# Designing a minibinder for a CheW-like protein

The target is a CheW-like domain-containing protein from a Planctomycetota bacterium.

Target sequence: MSERGSHACSFRLDGRLFGFDLARVREVHPYSPWVPVPLAHRGIHGLVNLRGRIHLILNIRALLGLPEKAPSESDLLILFNETAGPSLGVVVDEIGGILPLAGPSLDSSGPLVASAMAAKDDMLTMVRAEALISAVSQREPDGGEKS

Starting binder: SPAEAQRISDRIISLGQQILASILKEYLRGEDKQEEIDRLWRELMEAMRELREAGYEKDLEKILAELQ

Backbone model:
């Protein structure tokens, strides 16, 4: 039994409950000023220098196909564990807490969503943290194909 | 001058795109780009300072808050 995948770092986007494997999460950081990247994939939120380290922050709302929201000082960053190179993270609406991953789940073979499970009166949707950067490195279906 | 402000603004945009490209190369190719990313970031901060000092804070705010 691996300890990886036993708990989720949960968060909310558009009122819905999502999670990352807790083992993938380094920290939760408050709102920070960022530098946008013009003409980037819609899944790019921007660049943030946190304690001398440049982080690429992803717009996970856009990647999950959720309604867009104007940035807010109440937004939070979830920063991932990284061992080399620039660090990665996402912007989220709020933190939902640490939840055990015990009980039945509906597994997904999709690129970003790993599974879903009941969590009290909510549905916890588990997201593949490691797949997010790949999603923003691909051409967008609408904009990149024609000359 | 407006022409100078435009050139600095274009450089700010280009530097942001270069940093993103370097991050993606590091992820996709396993290349160590940290020194390049740090250098590009310093150039970006300097370009932003130059635009502000030239009196074009509104142009800088537009780049930082919304683009287009």
């Amino acid at each position: 039994m691996s300890e990886r995948g036993s708990h989720a770092c949960s968060f909310r986007l558009d009122g819905r409950l999502f999670g990352f494997d807790l083992a993938r999460v380094r920290e939760v950081h408050p709102y920070s000023p960022w530098v946008p990247v013009p003409l980037a994939h819609r899944g790019i939120h921007g660049l943030v220098n946190l304690r001398g380290r440049i982080h690429l922050i992803l717009n996970i709302r856009a990647l999950l196909g959720l309604p867009e929201k104007a940035p807010s000082e109440s937004d939070l960053l979830i920063l991932f564990n990284e061992t080399a190179g620039p660090s990665l993270g996402v912007v989220v609406d709020e933190i939902g807490g640490i939840l055990p991953l015990a009980g039945p789940s509906l597994d997904s073979s999709g690129p970003l969503v790993a599974s879903a499970m009941a969590a009290k009166d909510d549905m916890l949707t588990m997201v593949r943290a490691e797949a997010l950067i790949s999603a923003v490195s691909q051409r967008e279906p609408d904009g990149g194909e024609k000359s | 001058s407006p022409a100078e402000a435009q050139r600095i603004s274009d450089r700010i945009i280009s530097l942001g795109q270069q940093i993103l490209a370097s991050i993606l190369k590091e992820y996709l190719r396993g290349e160590d780009k940290q020194e390049e990313i740090d250098r590009l970031w310093r150039e970006l901060m300097e370009a932003m300072r130059e635009l502000r000092e030239a009196g074009y804070e509104k142009d800088l705010e537009k780049i930082l808050a919304e683009l287009q």

Every structure here is a computed model, and every binding outcome is a prediction rather than a measurement.

## Round 1: Position 6

Does changing the binder's glutamine 6 to arginine do anything to binding? Not really; the prediction is neutral. Neither side chain keeps hold of the target from this spot early in helix 1, so the added charge has no evident partner. The starting design remains our baseline.

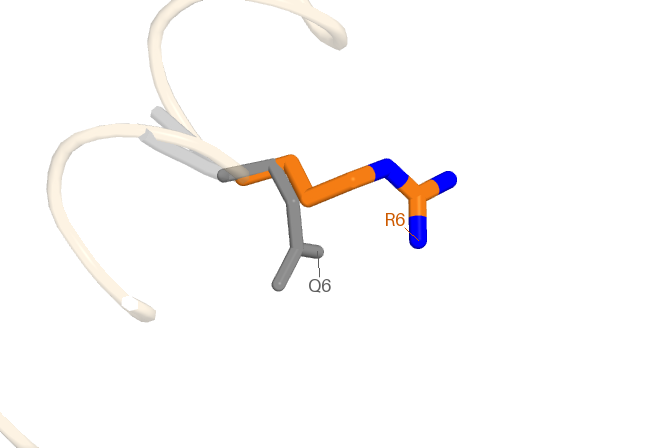
Glutamine 6 to arginine, with the old side chain gray and the new one orange; target residues, blue in these close-ups, are too distant to appear. Only one of the repeated predictions is pictured each time, with dashes for its possible hydrogen bonds; some don't hold up in repeat predictions, and the text doesn't count them.

## Round 2: Positions 16 and 27

Can you tell whether glycine 16 to lysine, with tyrosine 27 to arginine, improves or worsens binding? It is predicted to worsen it greatly, and we keep neither.

In helix 1, Gly16 grazed the target's Val37 and Leu47, while Tyr27 lay against its Ile133 and hydrogen-bonded to its Glu130 backbone. Long cationic chains may suit these greasy surroundings poorly, but the variant cannot be placed reliably, so its contacts are unknown.

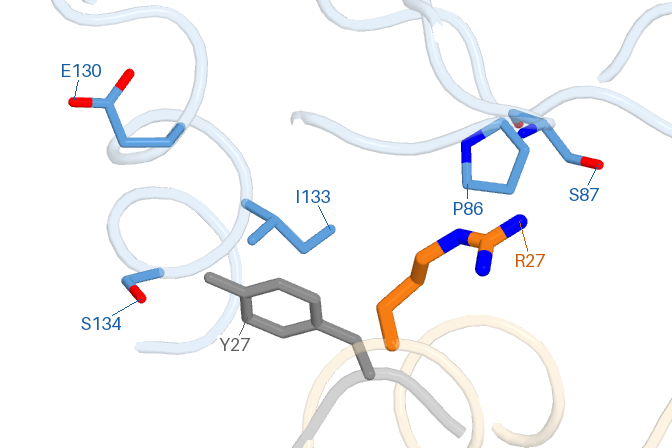
Tyrosine 27 to arginine, with the target's Pro86, Glu130 and Ile133.

## Round 3: Positions 48 and 67

Could methionine 48 to lysine, with leucine 67 to methionine, weaken the interaction? Unlikely; the models say it should strengthen, and both replacements enter the baseline.

In helix 2, Lys48 brushes the target's Val35, where methionine had no lasting contact. In helix 3, Met67 keeps leucine's contact with the target's Pro38 and also reaches its Leu39. Slightly wider coverage of this loop may help, though we cannot credit either replacement alone.

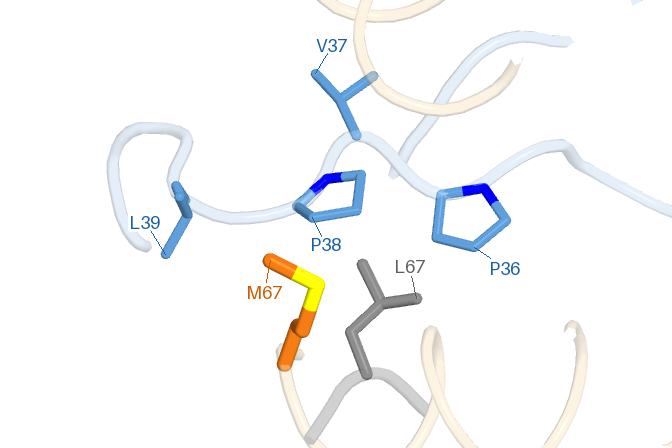
Leucine 67 to methionine, beside the target's Pro38 and Leu39.

## Round 4: Positions 28 and 45

After leucine 28 to tyrosine and methionine 45 to aspartate, does the binder hold on more or less avidly? Far less avidly, the prediction says, so both are dropped.

Tyr28 rests against and hydrogen-bonds to the target's Ser137, which leucine only grazed. Asp45 loses methionine's faint contact with the target's Val35. These changes hardly explain so large a setback; perhaps aspartate, a poor helix former, unsettles helix 2.

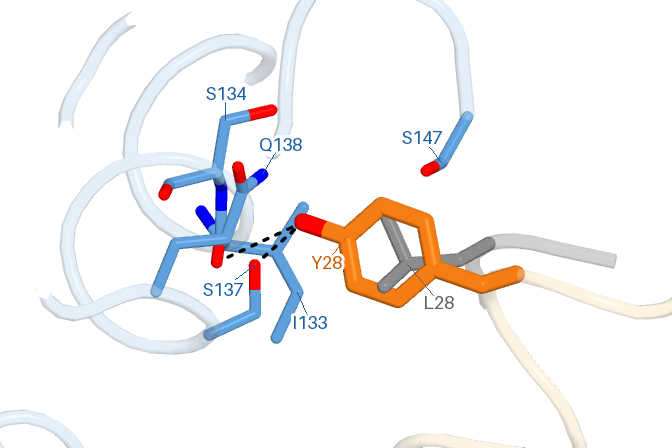
Leucine 28 to tyrosine, near the target's Ile133 and Ser137.

## Round 5: Positions 16 and 60

Does glycine 16 to proline, with leucine 60 to tyrosine, change binding at all? Yes, it is predicted to strengthen it, and we carry both forward.

Glycine offered almost no surface, whereas Pro16 nestles against the target's Val35, Val37 and Pro38. Proline often strains a helix, but filling this space may outweigh that cost. Position 60, in helix 3, makes no sustained target contact either way, though it could contribute through the fold.

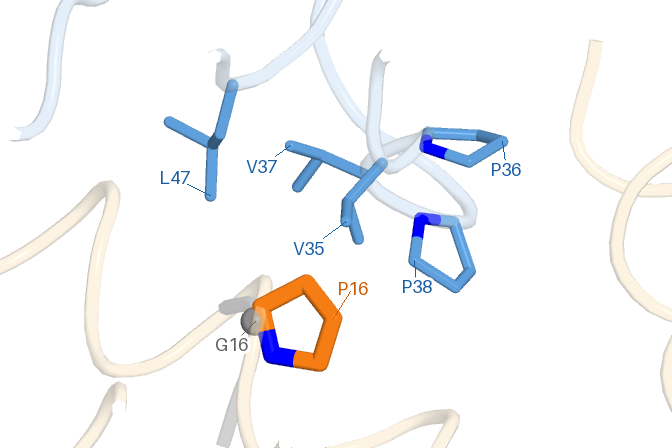
Glycine 16 to proline, beside the target's Val35, Val37 and Pro38.

## Round 6: Positions 48 and 64

Is binding better or worse with lysine 48 to isoleucine and leucine 64 to glycine? Neither; it looks neutral in the models, and the baseline stands.

Ile48 gives up lysine's light touch on the target's Val35, and Gly64 only skims the target's Pro36, where leucine sat firmly. Both contacts appear dispensable.

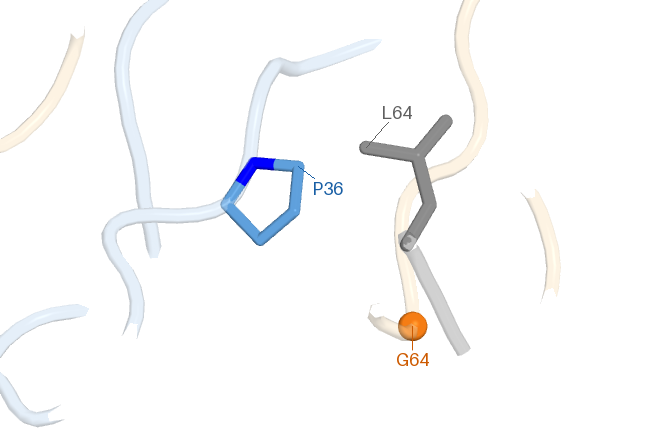
Leucine 64 to glycine, next to the target's Pro36.

## Round 7: Positions 13 and 24

Might isoleucine 13 to valine, with leucine 24 to methionine, weaken the interaction? Probably not; predicted binding stays similar, and neither is adopted.

Val13 still meets the target's Pro38, now joined by the binder's Leu64. Met24 retains leucine's contact with the target's Ile133 and adds its Ser137. These helix 1 sites seem to tolerate modest changes in hydrophobic shape.

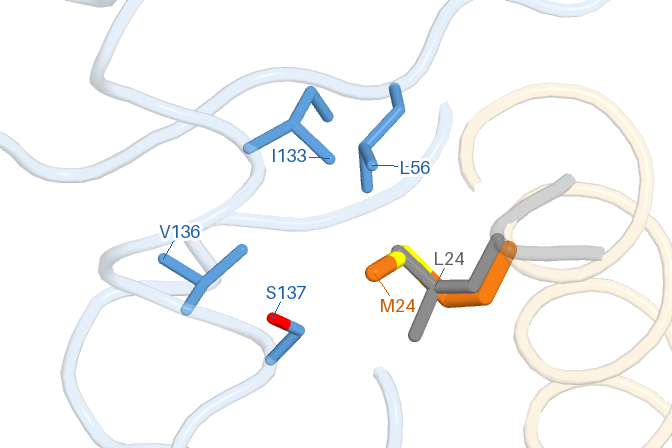
Leucine 24 to methionine, near the target's Ile133 and Ser137.

## Round 8: Positions 34 and 67

With glutamine 34 to tryptophan and methionine 67 to tryptophan, is the target bound more or less avidly? Less avidly, by prediction, so we discard both.

Gln34, in helix 2, both leaned on and hydrogen-bonded to the target's Arg53; tryptophan keeps the contact but loses the bond. Trp67 meets the target's Pro38, as methionine did. The missing bond or the added bulk could be responsible.

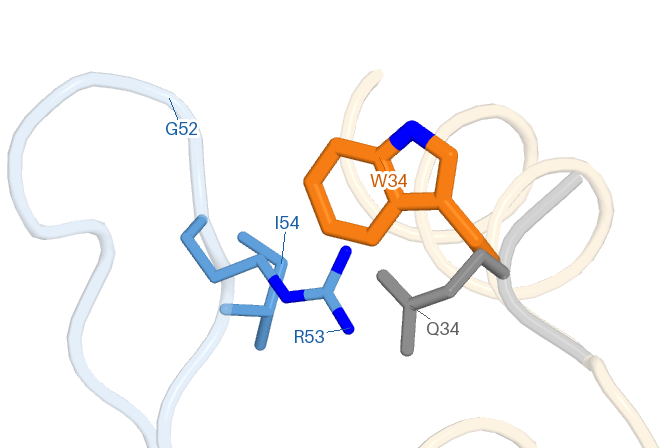
Glutamine 34 to tryptophan, beside the target's Arg53.

## Round 9: Positions 27 and 44

Do tyrosine 27 to lysine and leucine 44 to lysine affect binding? Yes, they are predicted to weaken it, and the baseline is unchanged.

Tyrosine spread across the target's Gly85, Pro86 and Ile133. Lys27 keeps Ile133 and hydrogen-bonds to the Pro86 backbone, but lacks the ring's broad face. Lys44 still meets the target's Val35, now bringing charge to a greasy spot, and the binder's Pro16 slips off the target's Pro38. Poorer nonpolar packing is a plausible cause.

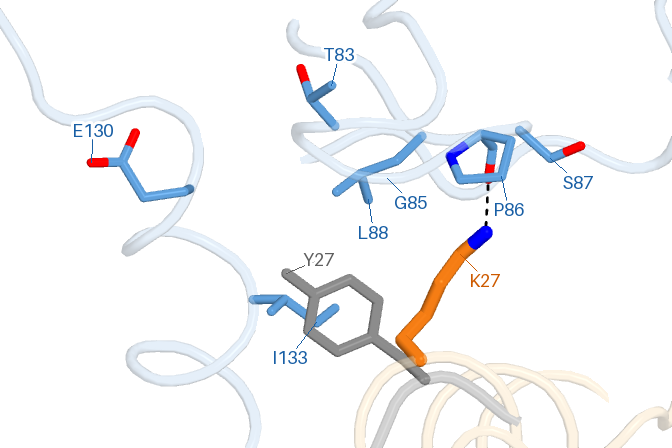
Tyrosine 27 to lysine, with the target's Gly85, Pro86 and Ile133.

## Round 10: Positions 28 and 38

Can you say whether leucine 28 to phenylalanine, with aspartate 38 to leucine, helps or hurts? Neither, as modeled, so we pass over both.

Phe28 settles against the target's Ile133 and Ser137. Leu38 reaches the target's Ile54, whereas aspartate only brushed its Gly52. The binder's Leu64 gains the target's Pro38, but Tyr27 loses the target's Pro86, perhaps offsetting the gains. Since a ring is tolerated at 28, size alone probably does not explain round 4.

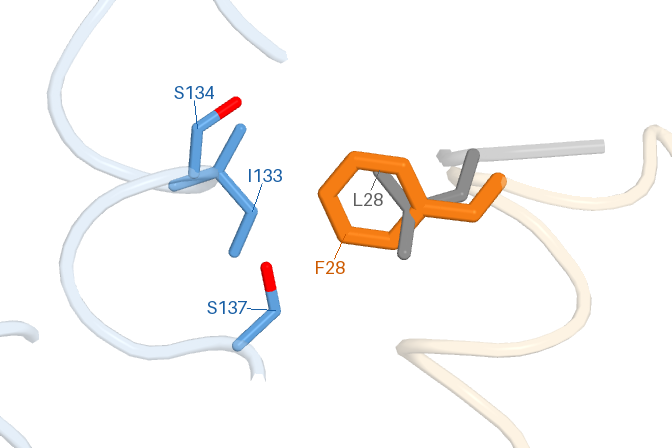
Leucine 28 to phenylalanine, against the target's Ile133 and Ser137.

## Round 11: Positions 34 and 41

Could glutamine 34 to glutamate, with tryptophan 41 to methionine, loosen the complex? Yes, it likely weakens predicted binding severely, and neither is kept.

Glu34 forms a salt bridge with the target's Arg53. But Trp41 spanned the target's Val35, Leu47, Asn49 and Ile54, and methionine holds only Ile54. Losing that broad ring is the likelier cause, although the pair cannot be separated.

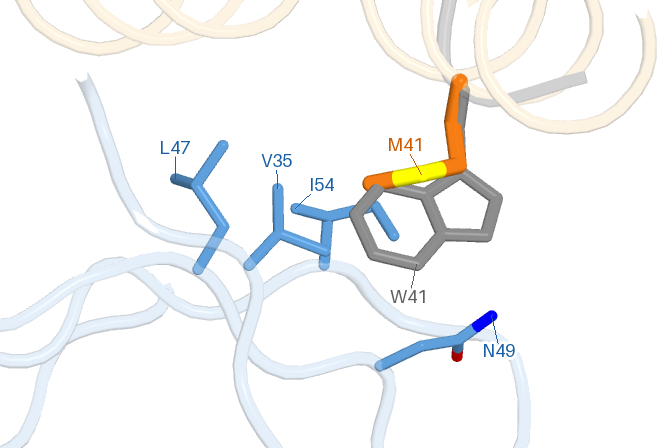
Tryptophan 41 to methionine, with the target's Val35, Leu47, Asn49 and Ile54.

## Round 12: Positions 20 and 24

After leucine 20 to valine and leucine 24 to isoleucine, is binding more or less avid? Apparently neither; the prediction is about level, and both leucines stay.

Val20 keeps the target's Val37 and Leu56 while trading its Ile44 for Leu47. Ile24 adds the target's Ser137 to Ile133. Elsewhere, the binder's Pro16 and Leu44 leave the target's Val35, and Tyr27 and Leu64 shift their contacts. The hydrophobic face seems to rearrange at little net cost.

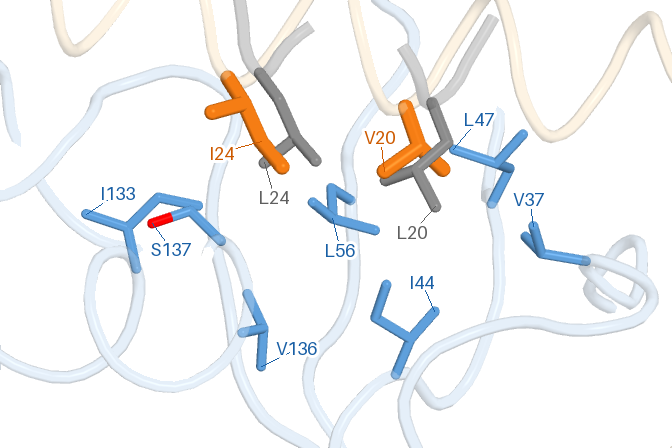
Leucine 20 to valine and leucine 24 to isoleucine, with the target's Val37, Leu47, Leu56 and Ile133.

## Round 13: Positions 13 and 16

Does isoleucine 13 to valine, with proline 16 to glutamate, do anything to binding? Not really; it is computed to be neutral, and the baseline holds.

Val13 again meets the target's Pro38. Glu16 loses the target's Val37 but keeps its Val35 and Pro38, presumably through its nonpolar stem, while the binder's Lys48 takes over from Leu44 at Val35. So position 16 apparently needs neither proline nor an uncharged residue.

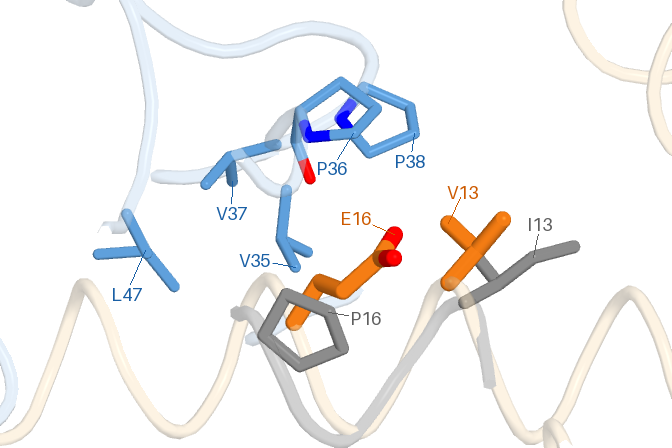
Proline 16 to glutamate and isoleucine 13 to valine, along the target's Val35, Val37 and Pro38.

## Round 14: Positions 26 and 67

Would you expect glutamate 26 to asparagine, with methionine 67 to leucine, to improve or worsen binding? The prediction shows neither, so we adopt neither.

Asn26 lies against the target's Pro86 just as glutamate did, suggesting that charge matters little here. Leu67, like methionine in this baseline, meets the target's Pro38, which casts doubt on methionine as the source of round 3's gain.

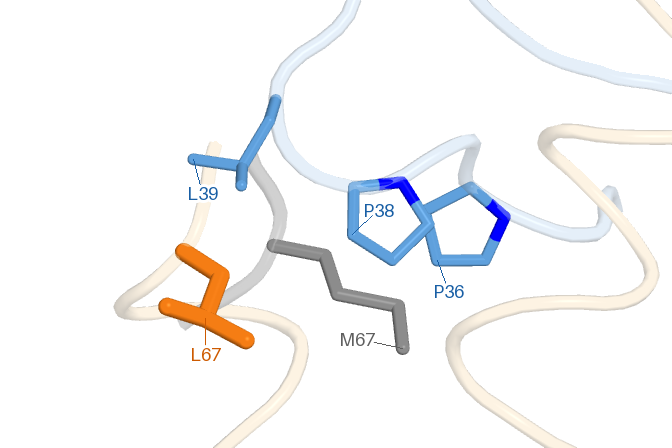
Methionine 67 to leucine, near the target's Pro38 and Leu39.

## Round 15: Positions 26 and 27

Could glutamate 26 to methionine, with tyrosine 27 to phenylalanine, weaken binding? Unlikely; it should stay similar in the models, and the baseline remains.

Met26 preserves the contact with the target's Pro86. Phe27 keeps the target's Pro86 and Ile133, exchanging its Gly85 for Leu88. The ring seems to matter more than tyrosine's hydroxyl.

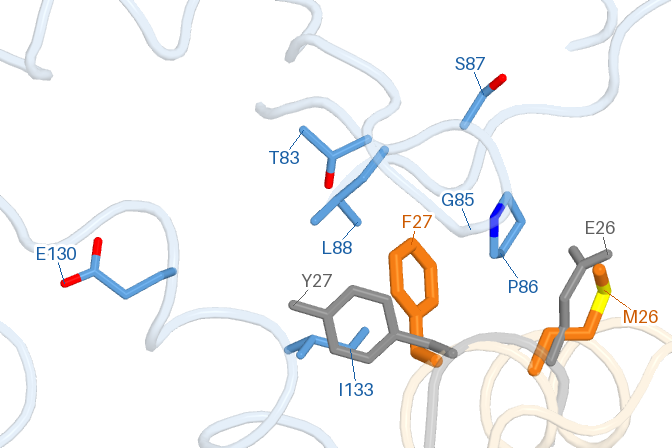
Glutamate 26 to methionine and tyrosine 27 to phenylalanine, with the target's Pro86, Leu88 and Ile133.

## Round 16: Position 6

After glutamine 6 to arginine in the present baseline, does the binder bind more or less avidly? More avidly, the prediction suggests, and we keep it.

Like glutamine, Arg6 makes no lasting target contact. The binder's Leu64 gains the target's Pro38, but that also happened in neutral rounds. The contacts therefore do not explain why a replacement that was neutral in round 1 helps here.

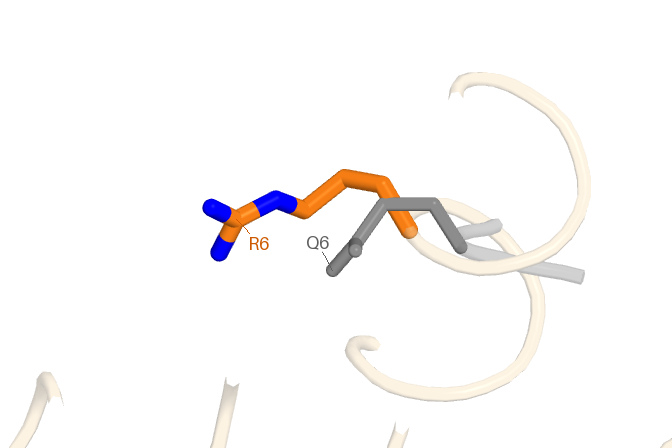
Glutamine 6 to arginine, with no target residue near enough to be drawn.

## What this target wants

The best design comes from round 16 and carries Arg6, Pro16, Lys48, Tyr60 and Met67. Its interface is modeled with confidence, and it is predicted to bind far better than the start.

Final binder: SPAEARRISDRIISLPQQILASILKEYLRGEDKQEEIDRLWRELMEAKRELREAGYEKDYEKILAEMQ

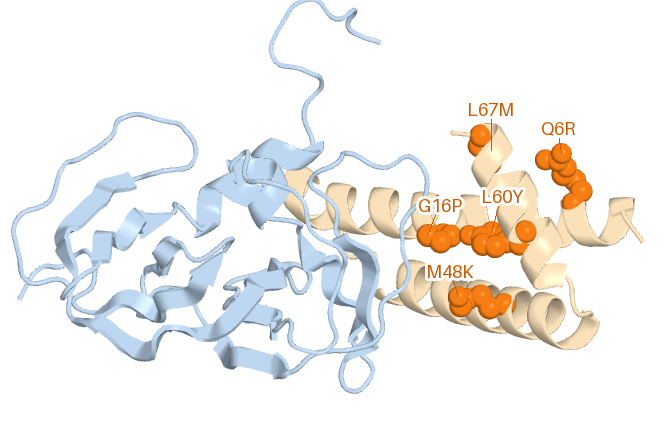
The final complex, with the target pale blue, the binder pale orange and the side chains that differ from the start as orange spheres.

The predictions favor a largely nonpolar face on helices 1 and 2. The binder's Ile13 and Pro16 cover the target's loop around Pro38, and Gln17 hydrogen-bonds to the Pro38 backbone. Its Ile19, Leu20, Ile23, Leu24 and Ile37 form an aliphatic surface over the target's Leu47, Ile54, Leu56 and Ile133, with room for conservative swaps at 13, 20 and 24.

They also favor aromatic rings at two binder sites: tyrosine or phenylalanine at 27, against the target's Pro86 and Ile133, and tryptophan at 41, stretching from the target's Val35 to Ile54. Glutamine remains the preferred partner at 34 for the target's Arg53, while positions 26 and 64 look forgiving.

Though the evidence comes from paired replacements, the predictions argue against positive charge at 27 or 44, aspartate at 45, tryptophan at 34 or 67, and a smaller side chain at 41. Above all, they discourage trading broad nonpolar packing for a new hydrogen bond or salt bridge.